# Mutations in an antibody Fv against a SpoVG family protein

The target was a SpoVG family protein from Acidobacteriota, or possibly one domain of it.

Target sequence: MQTTTQGDTLIVKISPNDAGNPPGKLADAELHFAEGPLSGLKMIGFAIWERRGGGGRNVTFPARQYSVNGERRSFALLRPIVDTNAQERVRDLILQAYAVHEAAL

Starting antibody Fv: VH: QVQLVQSGAEVKKPGSSVKVSCKASGYIFVSYIIHWVRQAPGQGLEWMGEISLALGTKDYNQRFKGRVTITADESTSTAYMELSSLRSEDTAVYYCARSGFYYISPFDIWGQGTLVTVSS VL: DIVMTQTPLSLSVTPGQPASISCRSSQSLLYRKGINALHWYLQKPGQSPQLLIYEASKRFSGVPDRFSGSGSGTDFTLKISRVEAEDVGVYYCMQTFGDPITFGQGTKLEIK

Predicted structure:
């Protein structure tokens, strides 16, 4: 279920990892853009993971791979411009959507 | 080839701090968790904590009571462990090791170890 | 903390003979059916630990097939079907189920 309180600019779609492979992955997630110049597009490649001891969930972001001087590197496709906590807001949005999905089971 | 290369041995006085580095190569650094493990002379292995840039998380063994700080720099593919308020009991070899980012995964690659000697 | 208890703590073996090392945890390490968060390492003299067996029974890449792991829940066993001189060192079990991550005390394997 998506939230509509501040407009429906961003919708999180949860795809559970029912097969259990890899272990510890709970779901894949996508961001669907409902408004603005990105309307009708989605960003794929988020994943939701268990934490040790049952103490919550983590999110990985989709990332681009590249090489620098023969060294393989990766960085998230959604990066902060200035606010180093900007990714946390997206992470929280995805985790909230997963909590709603979990409650509906 | 996948490897973790650590900074060299250090001799420290009680009460000071040490910062050990762990440079990763041959793989995508942010896609794995870096752990720190120590081994006092003739003793077993003790996990100190972990960092994951991909997950945006850090976790520490409570036994170090806030004396350990783990950081990482993705631009240099380097993790760091700083241990403060050093005591003679902190004399040990300090290892970095990596795991997959799902929490039950094993440590598949280890650094060569860094001897830290704490003596008056 | 999950306490990991290894037996024996020391083991002396004639080359070509089997060896068996036990690891018991104070809590179940069963994450899901068939998956236990228990791993085995060998630390050869003067070296870093190296992974042998992960998830109780899966052999890591490059590890000889004379090494095998078994067990589930709280009781785990590492077996070496025929000990060779290169197998000398200290064997550790490690659990990644609980926080903090913990190791067994180690089992020193020597050649007679």
């Amino acid at each position: 279920m998506q939230t509509t309180t501040q407009g429906d600019t961003l919708i999180v779609k949860i795809s559970p990892n029912d097969a259990g492979n890899p272990p510890g992955k709970l779901a894949d997630a996508e961001l669907h853009f409902a408004e603005g110049p990105l309307s009708g597009l989605k960003m794929i490649g988020f994943a939701i993971w268990e934490r040790r001891g049952g103490g919550g969930r983590n999110v990985t972001f989709p990332a681009r791979q590249y090489s620098v001087n023969g060294e393989r590197r990766s960085f998230a496709l959604l990066r902060p411009i200035v606010d180093t906590n900007a990714q946390e807001r997206v992470r929280d949005l995805i985790l909230q959507a997963y909590a709603v999905h979990e409650a509906a089971l | 080839q996948v490897q973790l290369v650590q900074s060299g041995a250090e001799v420290k006085k009680p009460g000071s701090s040490v910062k050990v580095s762990c440079k990763a190569s041959g793989y995508i650094f942010v896609s794995y968790i870096i752990h720190w493990v120590r081994q006092a002379p003739g003793q077993g292995l003790e996990w100190m904590g972990e960092i994951s840039l991909a997950l945006g998380t850090k976790d520490y063994n409570q036994r170090f009571k806030g004396r350990v700080t783990i950081t990482a720099d993705e631009s240099t593919s380097t993790a760091y462990m700083e241990l403060s308020s050093l005591r003679s009991e902190d004399t040990a070899v300090y290892y970095c090791a990596r795991s997959g980012f799902y929490y039950i995964s094993p440590f598949d690659i280890w650094g060569q170890g860094t001897l830290v000697t704490v003596s008056s | 903390d999950i306490v990991m208890t290894q037996t024996p703590l020391s083991l002396s073996v004639t080359p070509g003979q089997p060896a068996s090392i036990s690891c018991r945890s104070s809590q179940s390490l069963l994450y899901r059916k068939g998956i236990n968060a228990l791993h085995w390492y060998l630390q050869k003299p003067g070296q870093s630990p190296q992974l042998l067996i992960y998830e109780a029974s899966k052999r890591f890449s490059g590890v000889p097939d004379r090494f095998s792991g078994s067990g589930s829940g709280t009781d785990f066993t590492l077996k070496i079907s025929r000990v060779e001189a290169e197998d000398v060192g200290v064997y550790y079990c490690m659990q990644t189920f609980g926080d903090p991550i913990t190791f067994g005390q180690g089992t020193k394997l020597e050649i007679k």

The site took in a target loop around Pro23, a stretch of strand and loop from Trp49 to Thr60, and a strand carrying Arg72, Arg73 and Ser74. Residues are numbered sequentially along each chain, without an antibody numbering scheme, and the antibody's are labelled heavy or light. All structures and binding effects here were model predictions, so experiments might show something different.

## Heavy Asp59Tyr

Heavy Asp59, in CDR-H2, only grazed target Arg52. With the tyrosine mutant set against the starting design, the advantage in predicted binding went to the mutant, which became the best design so far.

The tyrosine packed against target Arg51, which also gained salt bridges to heavy Glu50 and light Asp99. A hydrogen bond appeared between the backbones of light Phe97 and target Gly53. The ring may have held the flexible arginine where the two acids could reach it.

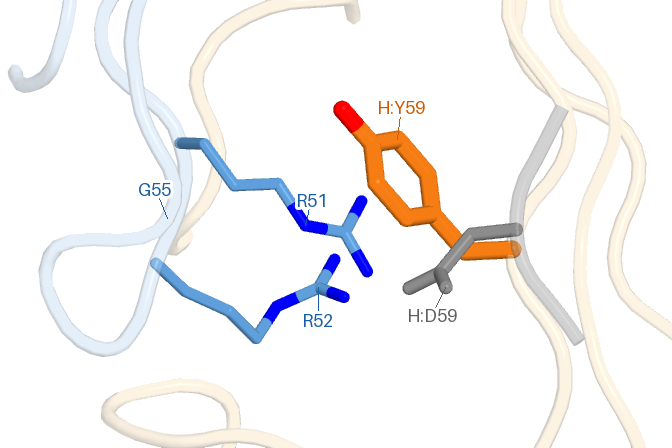
Heavy Asp59Tyr, with the old side chain in gray, the new one in orange, and target Arg51, Arg52 and Gly55 in blue. Only one of the repeated predictions is pictured each time, with dashes for its possible hydrogen bonds; the description keeps to bonds found in a majority of the models.

## Heavy Val30Ala

Heavy Val30, in CDR-H1, rested against target Ser74. When it was shortened to alanine, predicted binding held about steady, and the valine was kept.

Alanine scarcely reached the serine, which suggests that this small contact contributed little.

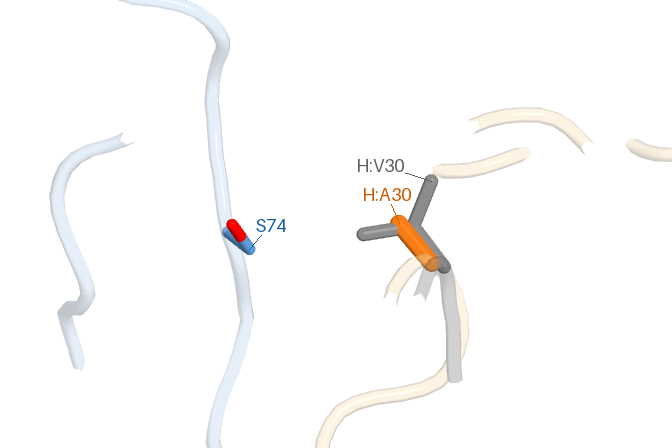
Heavy Val30Ala beside target Ser74.

## Heavy Tyr27Asn

Heavy Tyr27, also in CDR-H1, made only marginal contact with target Arg72. Replacing it with asparagine was likely a setback, according to the prediction, and the mutation was dropped.

Asparagine touched that arginine just as faintly, while heavy Tyr103 lost its packing against target Gly24. The local contacts did not explain the result, though the ring may have supported the shape of the antibody's loops.

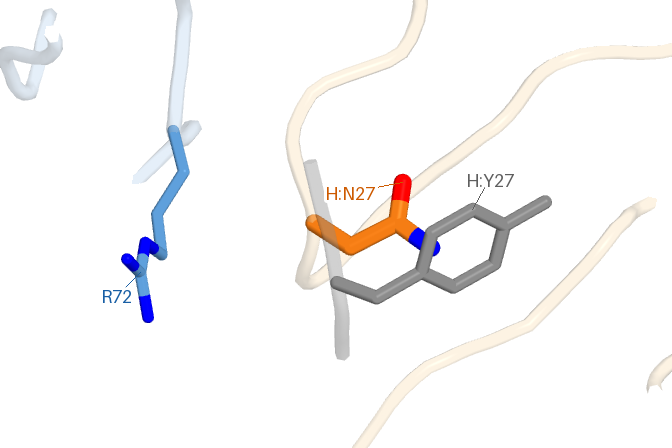
Heavy Tyr27Asn beside target Arg72.

## Light Asp99Glu

Light Asp99, in CDR-L3, formed salt bridges with target Arg51 and Arg52 and packed against the latter. Lengthening it to glutamate was a loss for computed binding, so aspartate stayed.

Glutamate kept the packing and the bridge to target Arg51 but lost the bridge to Arg52. Since the charge was unchanged, the extra methylene probably put the carboxylate in a less useful place.

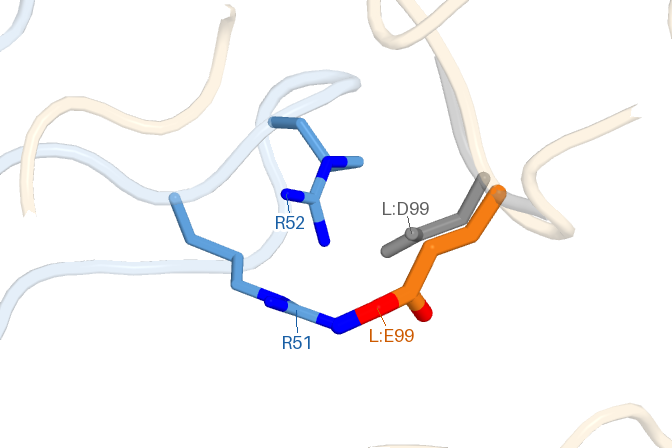
Light Asp99Glu with target Arg51 and Arg52.

## Light Arg32Lys

Light Arg32, in CDR-L1, had no consistent contact with the target. The lysine mutant's predicted affinity seemed about the same as that of the best design so far, which remained unchanged.

Lysine formed a salt bridge with target Glu50, while heavy Ile28 lost its packing against target Ser74. These changes may have offset each other, or the bridge may have been worth little, as is common for charge pairs exposed to water.

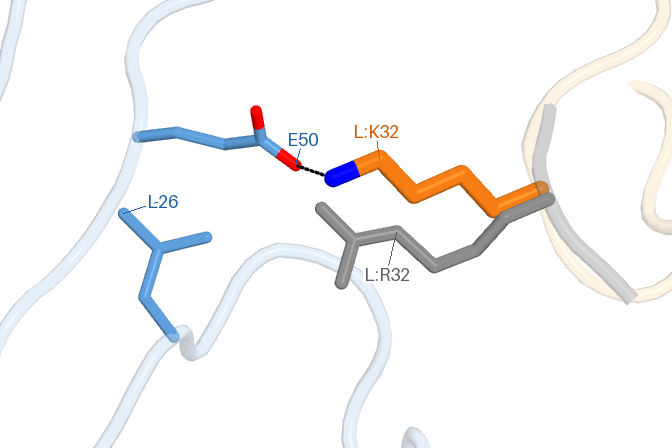
Light Arg32Lys with target Leu26 and Glu50.

## Heavy Phe101Leu

Heavy Phe101, in CDR-H3, lay against target Trp49 and Thr60. Between the leucine mutant and the best design so far, modelled binding favored the mutant. Leucine was carried forward together with heavy Tyr59.

It kept the contact with target Trp49 and gave up Thr60, and light Thr96 gained a backbone hydrogen bond to target Arg52. A smaller hydrophobic side chain may have let the neighboring loops settle more closely while still covering the tryptophan.

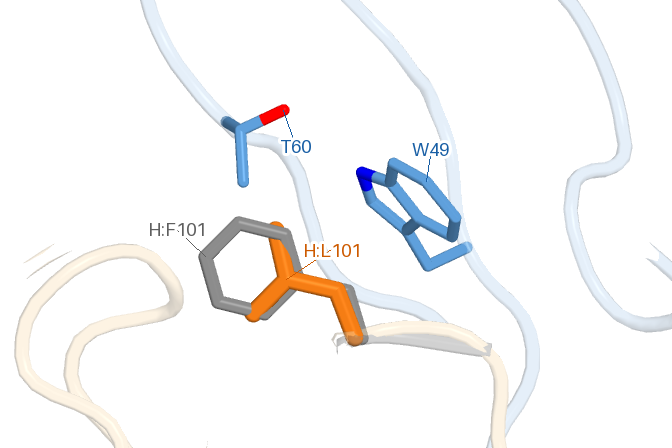
Heavy Phe101Leu with target Trp49 and Thr60.

## Heavy Ala54Thr

Heavy Ala54, in CDR-H2, brushed target Val59 and Thr60. The change to threonine was predicted to be a setback and was not kept.

Threonine packed against target Thr60, and light Tyr31 gained packing against target Gly24, so the contacts alone did not account for the loss. Perhaps a branched, polar side chain was awkward to accommodate so near the target strand.

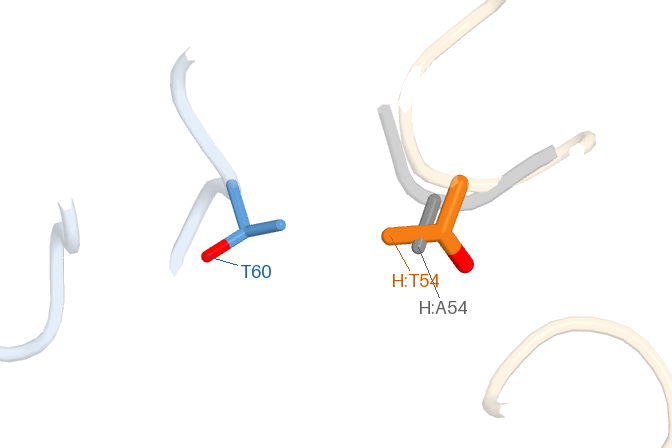
Heavy Ala54Thr beside target Thr60.

## Heavy Tyr59Val

Heavy Tyr59, which leaned on target Arg51, was changed to valine. This was a large loss for predicted binding, and tyrosine was retained.

Valine made no lasting contact with the target. Also gone were the salt bridge from light Asp99 to target Arg51, the hydrogen bond from light Thr96 to target Arg52, and the packing of heavy Tyr103 against target Gly24. Valine was probably too short to support the arginine and the network around it.

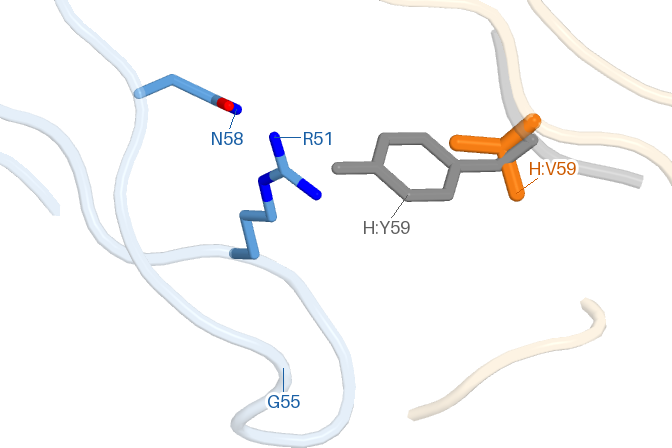
Heavy Tyr59Val with target Arg51, Gly55 and Asn58.

## Heavy Tyr102Leu

Heavy Tyr102, in CDR-H3, spread across target Pro22, Pro23, Gly24 and Trp49. With leucine there, computed affinity appeared far lower than that of the best design so far, and the mutant was set aside.

Leucine retained only target Pro23 and Gly24. Heavy Leu101 came away from target Trp49 and light Thr96 lost its bond to target Arg52, although heavy Leu55 gained a backbone hydrogen bond to target Arg91. Leucine's branched, wholly nonpolar side chain may have fitted this loop poorly and disturbed its neighbors.

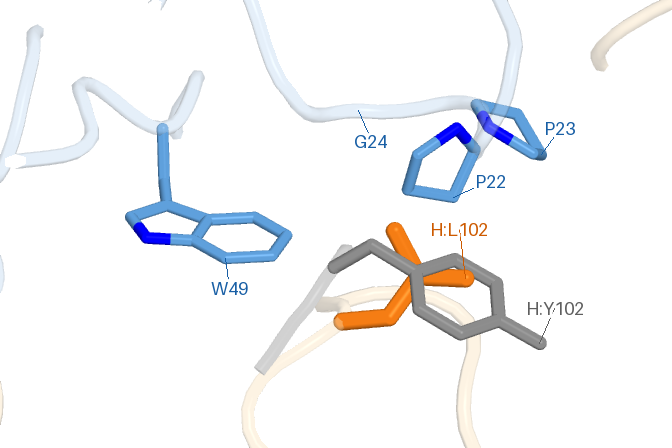
Heavy Tyr102Leu with target Pro22, Pro23, Gly24 and Trp49.

## Heavy Leu55Phe

Heavy Leu55, in CDR-H2, sat on target Trp49, Asn58 and Thr60. Phenylalanine versus leucine was roughly a tie in predicted binding, so leucine stayed.

The ring covered the same residues, and the position gained a backbone hydrogen bond to target Arg91. However, heavy Leu101, Tyr102 and Tyr103 lost packing against target Trp49, Pro22 and Gly24, respectively. Any local gain was plausibly cancelled in CDR-H3.

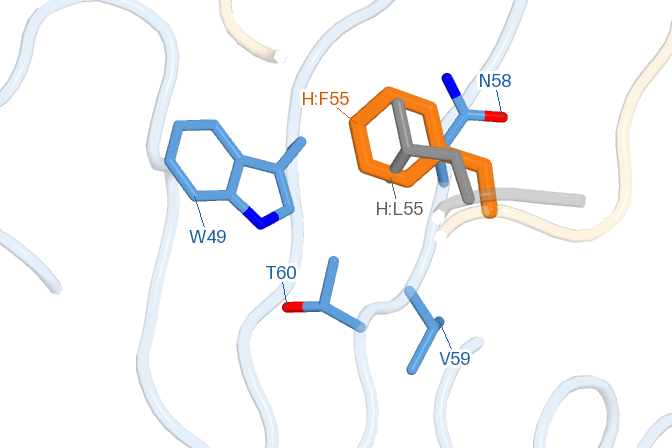
Heavy Leu55Phe with target Trp49, Asn58, Val59 and Thr60.

## Light Asp99Glu alongside heavy Leu101

Glutamate was tried again, now in the design carrying heavy Leu101, where light Asp99 bridged to target Arg51 and packed against Arg52. Modelled binding worsened sharply, and aspartate again stayed.

Glutamate lost the bridge and only skimmed target Arg52. Heavy Glu50 also lost its bridge to target Arg51, while heavy Val30 gained packing against target Ser74. In both backgrounds, the longer acid seemed to fit the arginine pair less well.

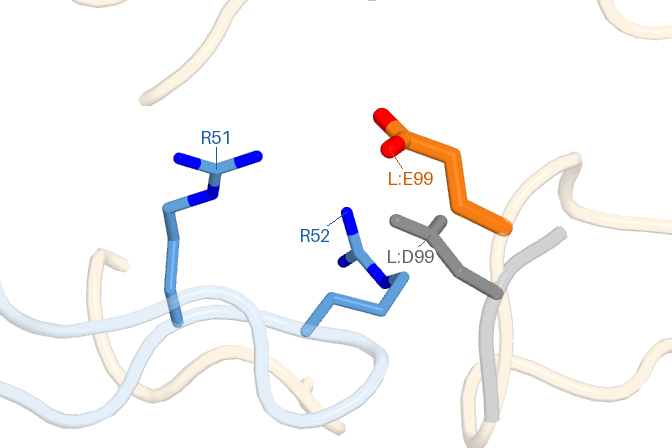
Light Asp99Glu shown with target Arg51 and Arg52.

## Light Arg32Asn

Light Arg32, still without a stable partner on the target, was changed to asparagine. The prediction made this a likely setback, and arginine was kept.

Asparagine found no partner either, and light Thr96 lost its hydrogen bond to target Arg52. Because lysine had been tolerated, length or positive charge may have mattered here even without a persistent contact.

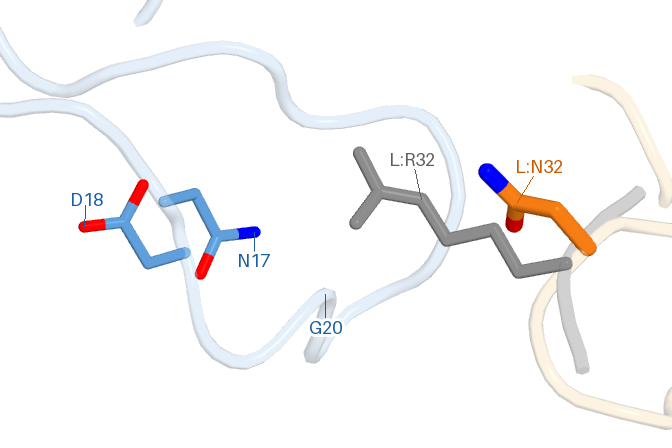
Light Arg32Asn with target Asn17, Asp18 and Gly20.

## Light Ile35His

Light Ile35, in CDR-L1, packed against target Pro23. Histidine in its place was essentially neutral for predicted binding and was not adopted.

It met the same proline, and light Tyr31 gained packing against target Gly24. Either side chain apparently offered the proline an adequate surface.

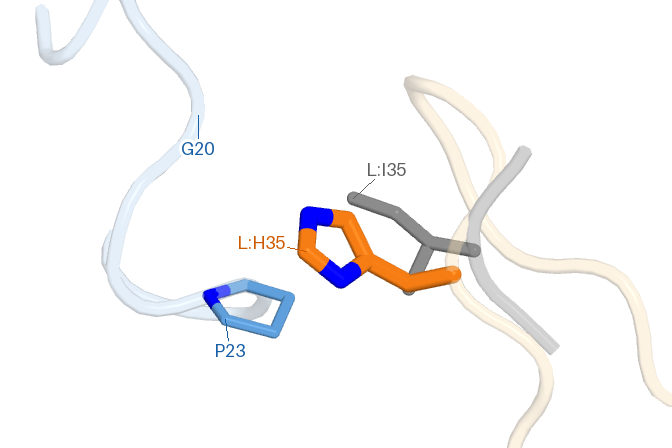
Light Ile35His with target Gly20 and Pro23.

## Light Tyr31Leu

Light Tyr31, in CDR-L1, packed against target Pro23 and hydrogen-bonded to target Glu50 and the backbone of Gly24. Changing it to leucine was a large loss for computed binding, so tyrosine remained.

Leucine held no steady contact, and heavy Leu101, Tyr102 and Ile104 lost packing against target Trp49, Pro22 and Pro23, respectively. Tyrosine's ring and hydroxyl together probably anchored the target loop where CDR-H3 could also meet it.

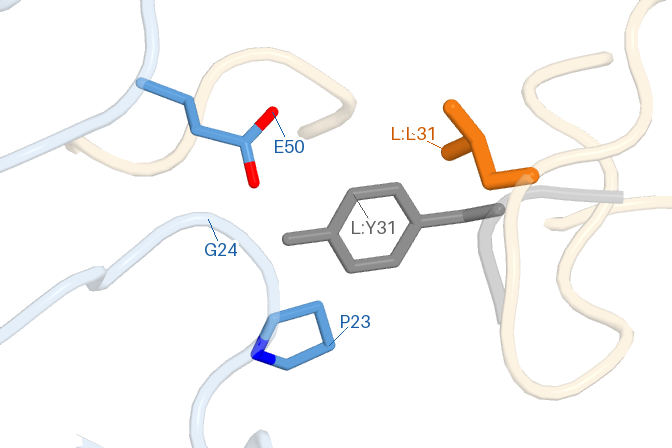
Light Tyr31Leu with target Pro23, Gly24 and Glu50.

## Light Phe97Lys

Light Phe97, in CDR-L3, shared a backbone-to-backbone hydrogen bond with target Gly53. The lysine mutant's modelled affinity seemed lower than that of the best design so far, and it was dropped.

The bond survived, leaving no contact change to explain the result. An added positive charge near an arginine-rich surface, or poorer packing within the antibody, could have been responsible.

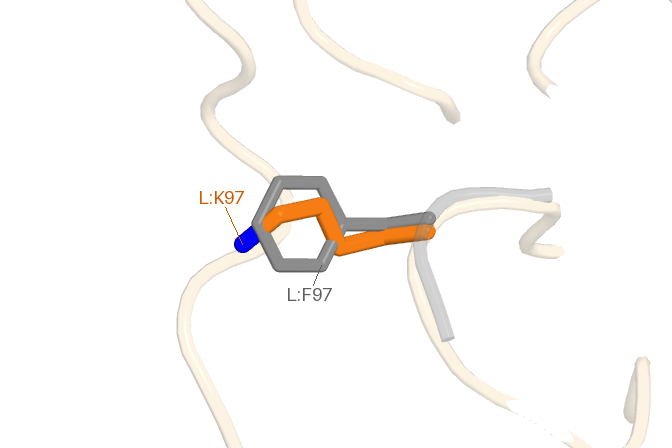
Light Phe97Lys, with no target residue near enough to be drawn.

## Heavy Tyr59Asn

Heavy Tyr59, the packing partner of target Arg51, was changed to asparagine. In predicted binding, the advantage lay with the best design so far by a wide margin, and tyrosine stayed.

Asparagine did not engage the target reliably. Target Arg51 lost its bridges to heavy Glu50 and light Asp99, and heavy Tyr103 came off target Gly24. Aspartate, valine and asparagine had all fared worse than tyrosine, pointing to a need for its reach and flat face.

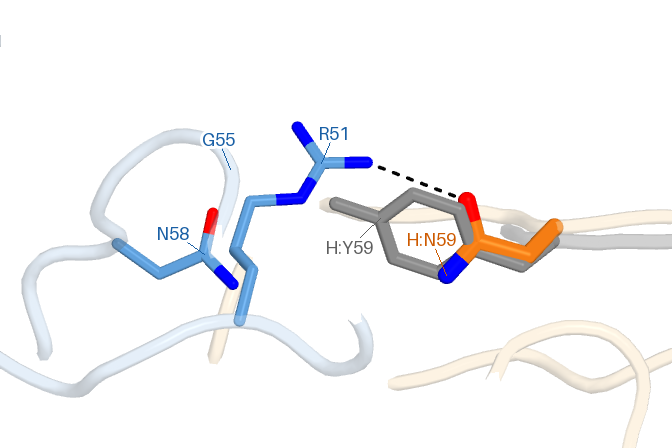
Heavy Tyr59Asn with target Arg51, Gly55 and Asn58.

## Heavy Tyr102Ser

Heavy Tyr102, which covered target Pro22, Pro23, Gly24 and Trp49, was changed to serine. Predicted binding improved, and the mutation was carried forward.

Serine traded that broad packing for a hydrogen bond to the backbone of target Pro23. Removing the ring was unlikely to be the whole reason, because leucine had done so badly. More plausibly, a short polar side chain could bond to the target backbone without crowding its neighbors.

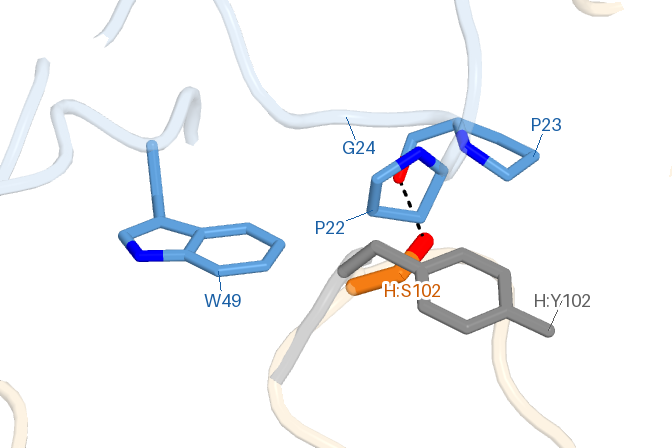
Heavy Tyr102Ser with target Pro22, Pro23, Gly24 and Trp49.

## The final design

The best design overall combined heavy Asp59Tyr, Phe101Leu and Tyr102Ser. Its predicted binding was far better than that of the starting design, and its interface was modelled with confidence.

Final antibody Fv: VH: QVQLVQSGAEVKKPGSSVKVSCKASGYIFVSYIIHWVRQAPGQGLEWMGEISLALGTKYYNQRFKGRVTITADESTSTAYMELSSLRSEDTAVYYCARSGLSYISPFDIWGQGTLVTVSS VL: DIVMTQTPLSLSVTPGQPASISCRSSQSLLYRKGINALHWYLQKPGQSPQLLIYEASKRFSGVPDRFSGSGSGTDFTLKISRVEAEDVGVYYCMQTFGDPITFGQGTKLEIK

In this complex, heavy Tyr59 also hydrogen-bonded to target Asn58, and light Arg32 bonded to the backbone of target Ala19 and Gly20. Heavy Tyr103 lay across target Gly24, Glu50, Arg51 and Arg52, linking two parts of the site.

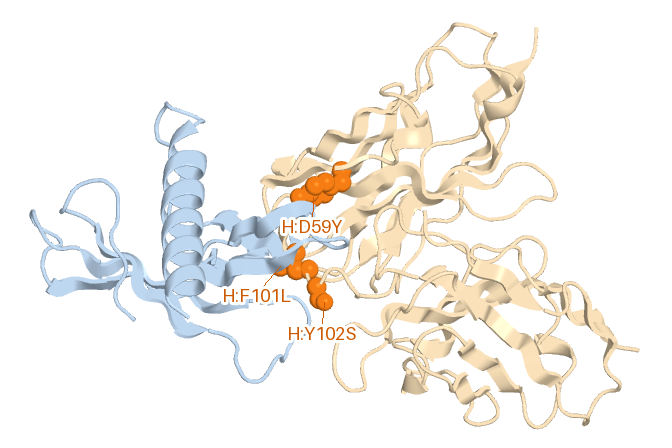
The whole final complex, with the target in pale blue, the antibody in pale orange, and the side chains that differ from the start as orange spheres.

## What this target wants from a binder

Around target Arg51 and Arg52, the predictions favored aromatic packing combined with well-placed acids: tyrosine at heavy 59 and aspartate at light 99, supported by heavy Glu50 and Tyr103, which were never varied. At the target's Pro23 loop, they favored a ring and hydroxyl at light 31, a small hydrogen-bonding serine at heavy 102, and a long, positive side chain at light 32. Against target Trp49, leucine was preferred to phenylalanine at heavy 101, while either served at heavy 55. Heavy Ile28 and nearby framework residues met the target's Arg73 strand, but their importance went untested.

The predictions argued most strongly against short side chains at heavy 59, leucine at light 31 or heavy 102, and a longer acid at light 99. They also favored keeping alanine at heavy 54 and the aromatic rings at heavy 27 and light 97, even though those side chains made little direct contact with the target.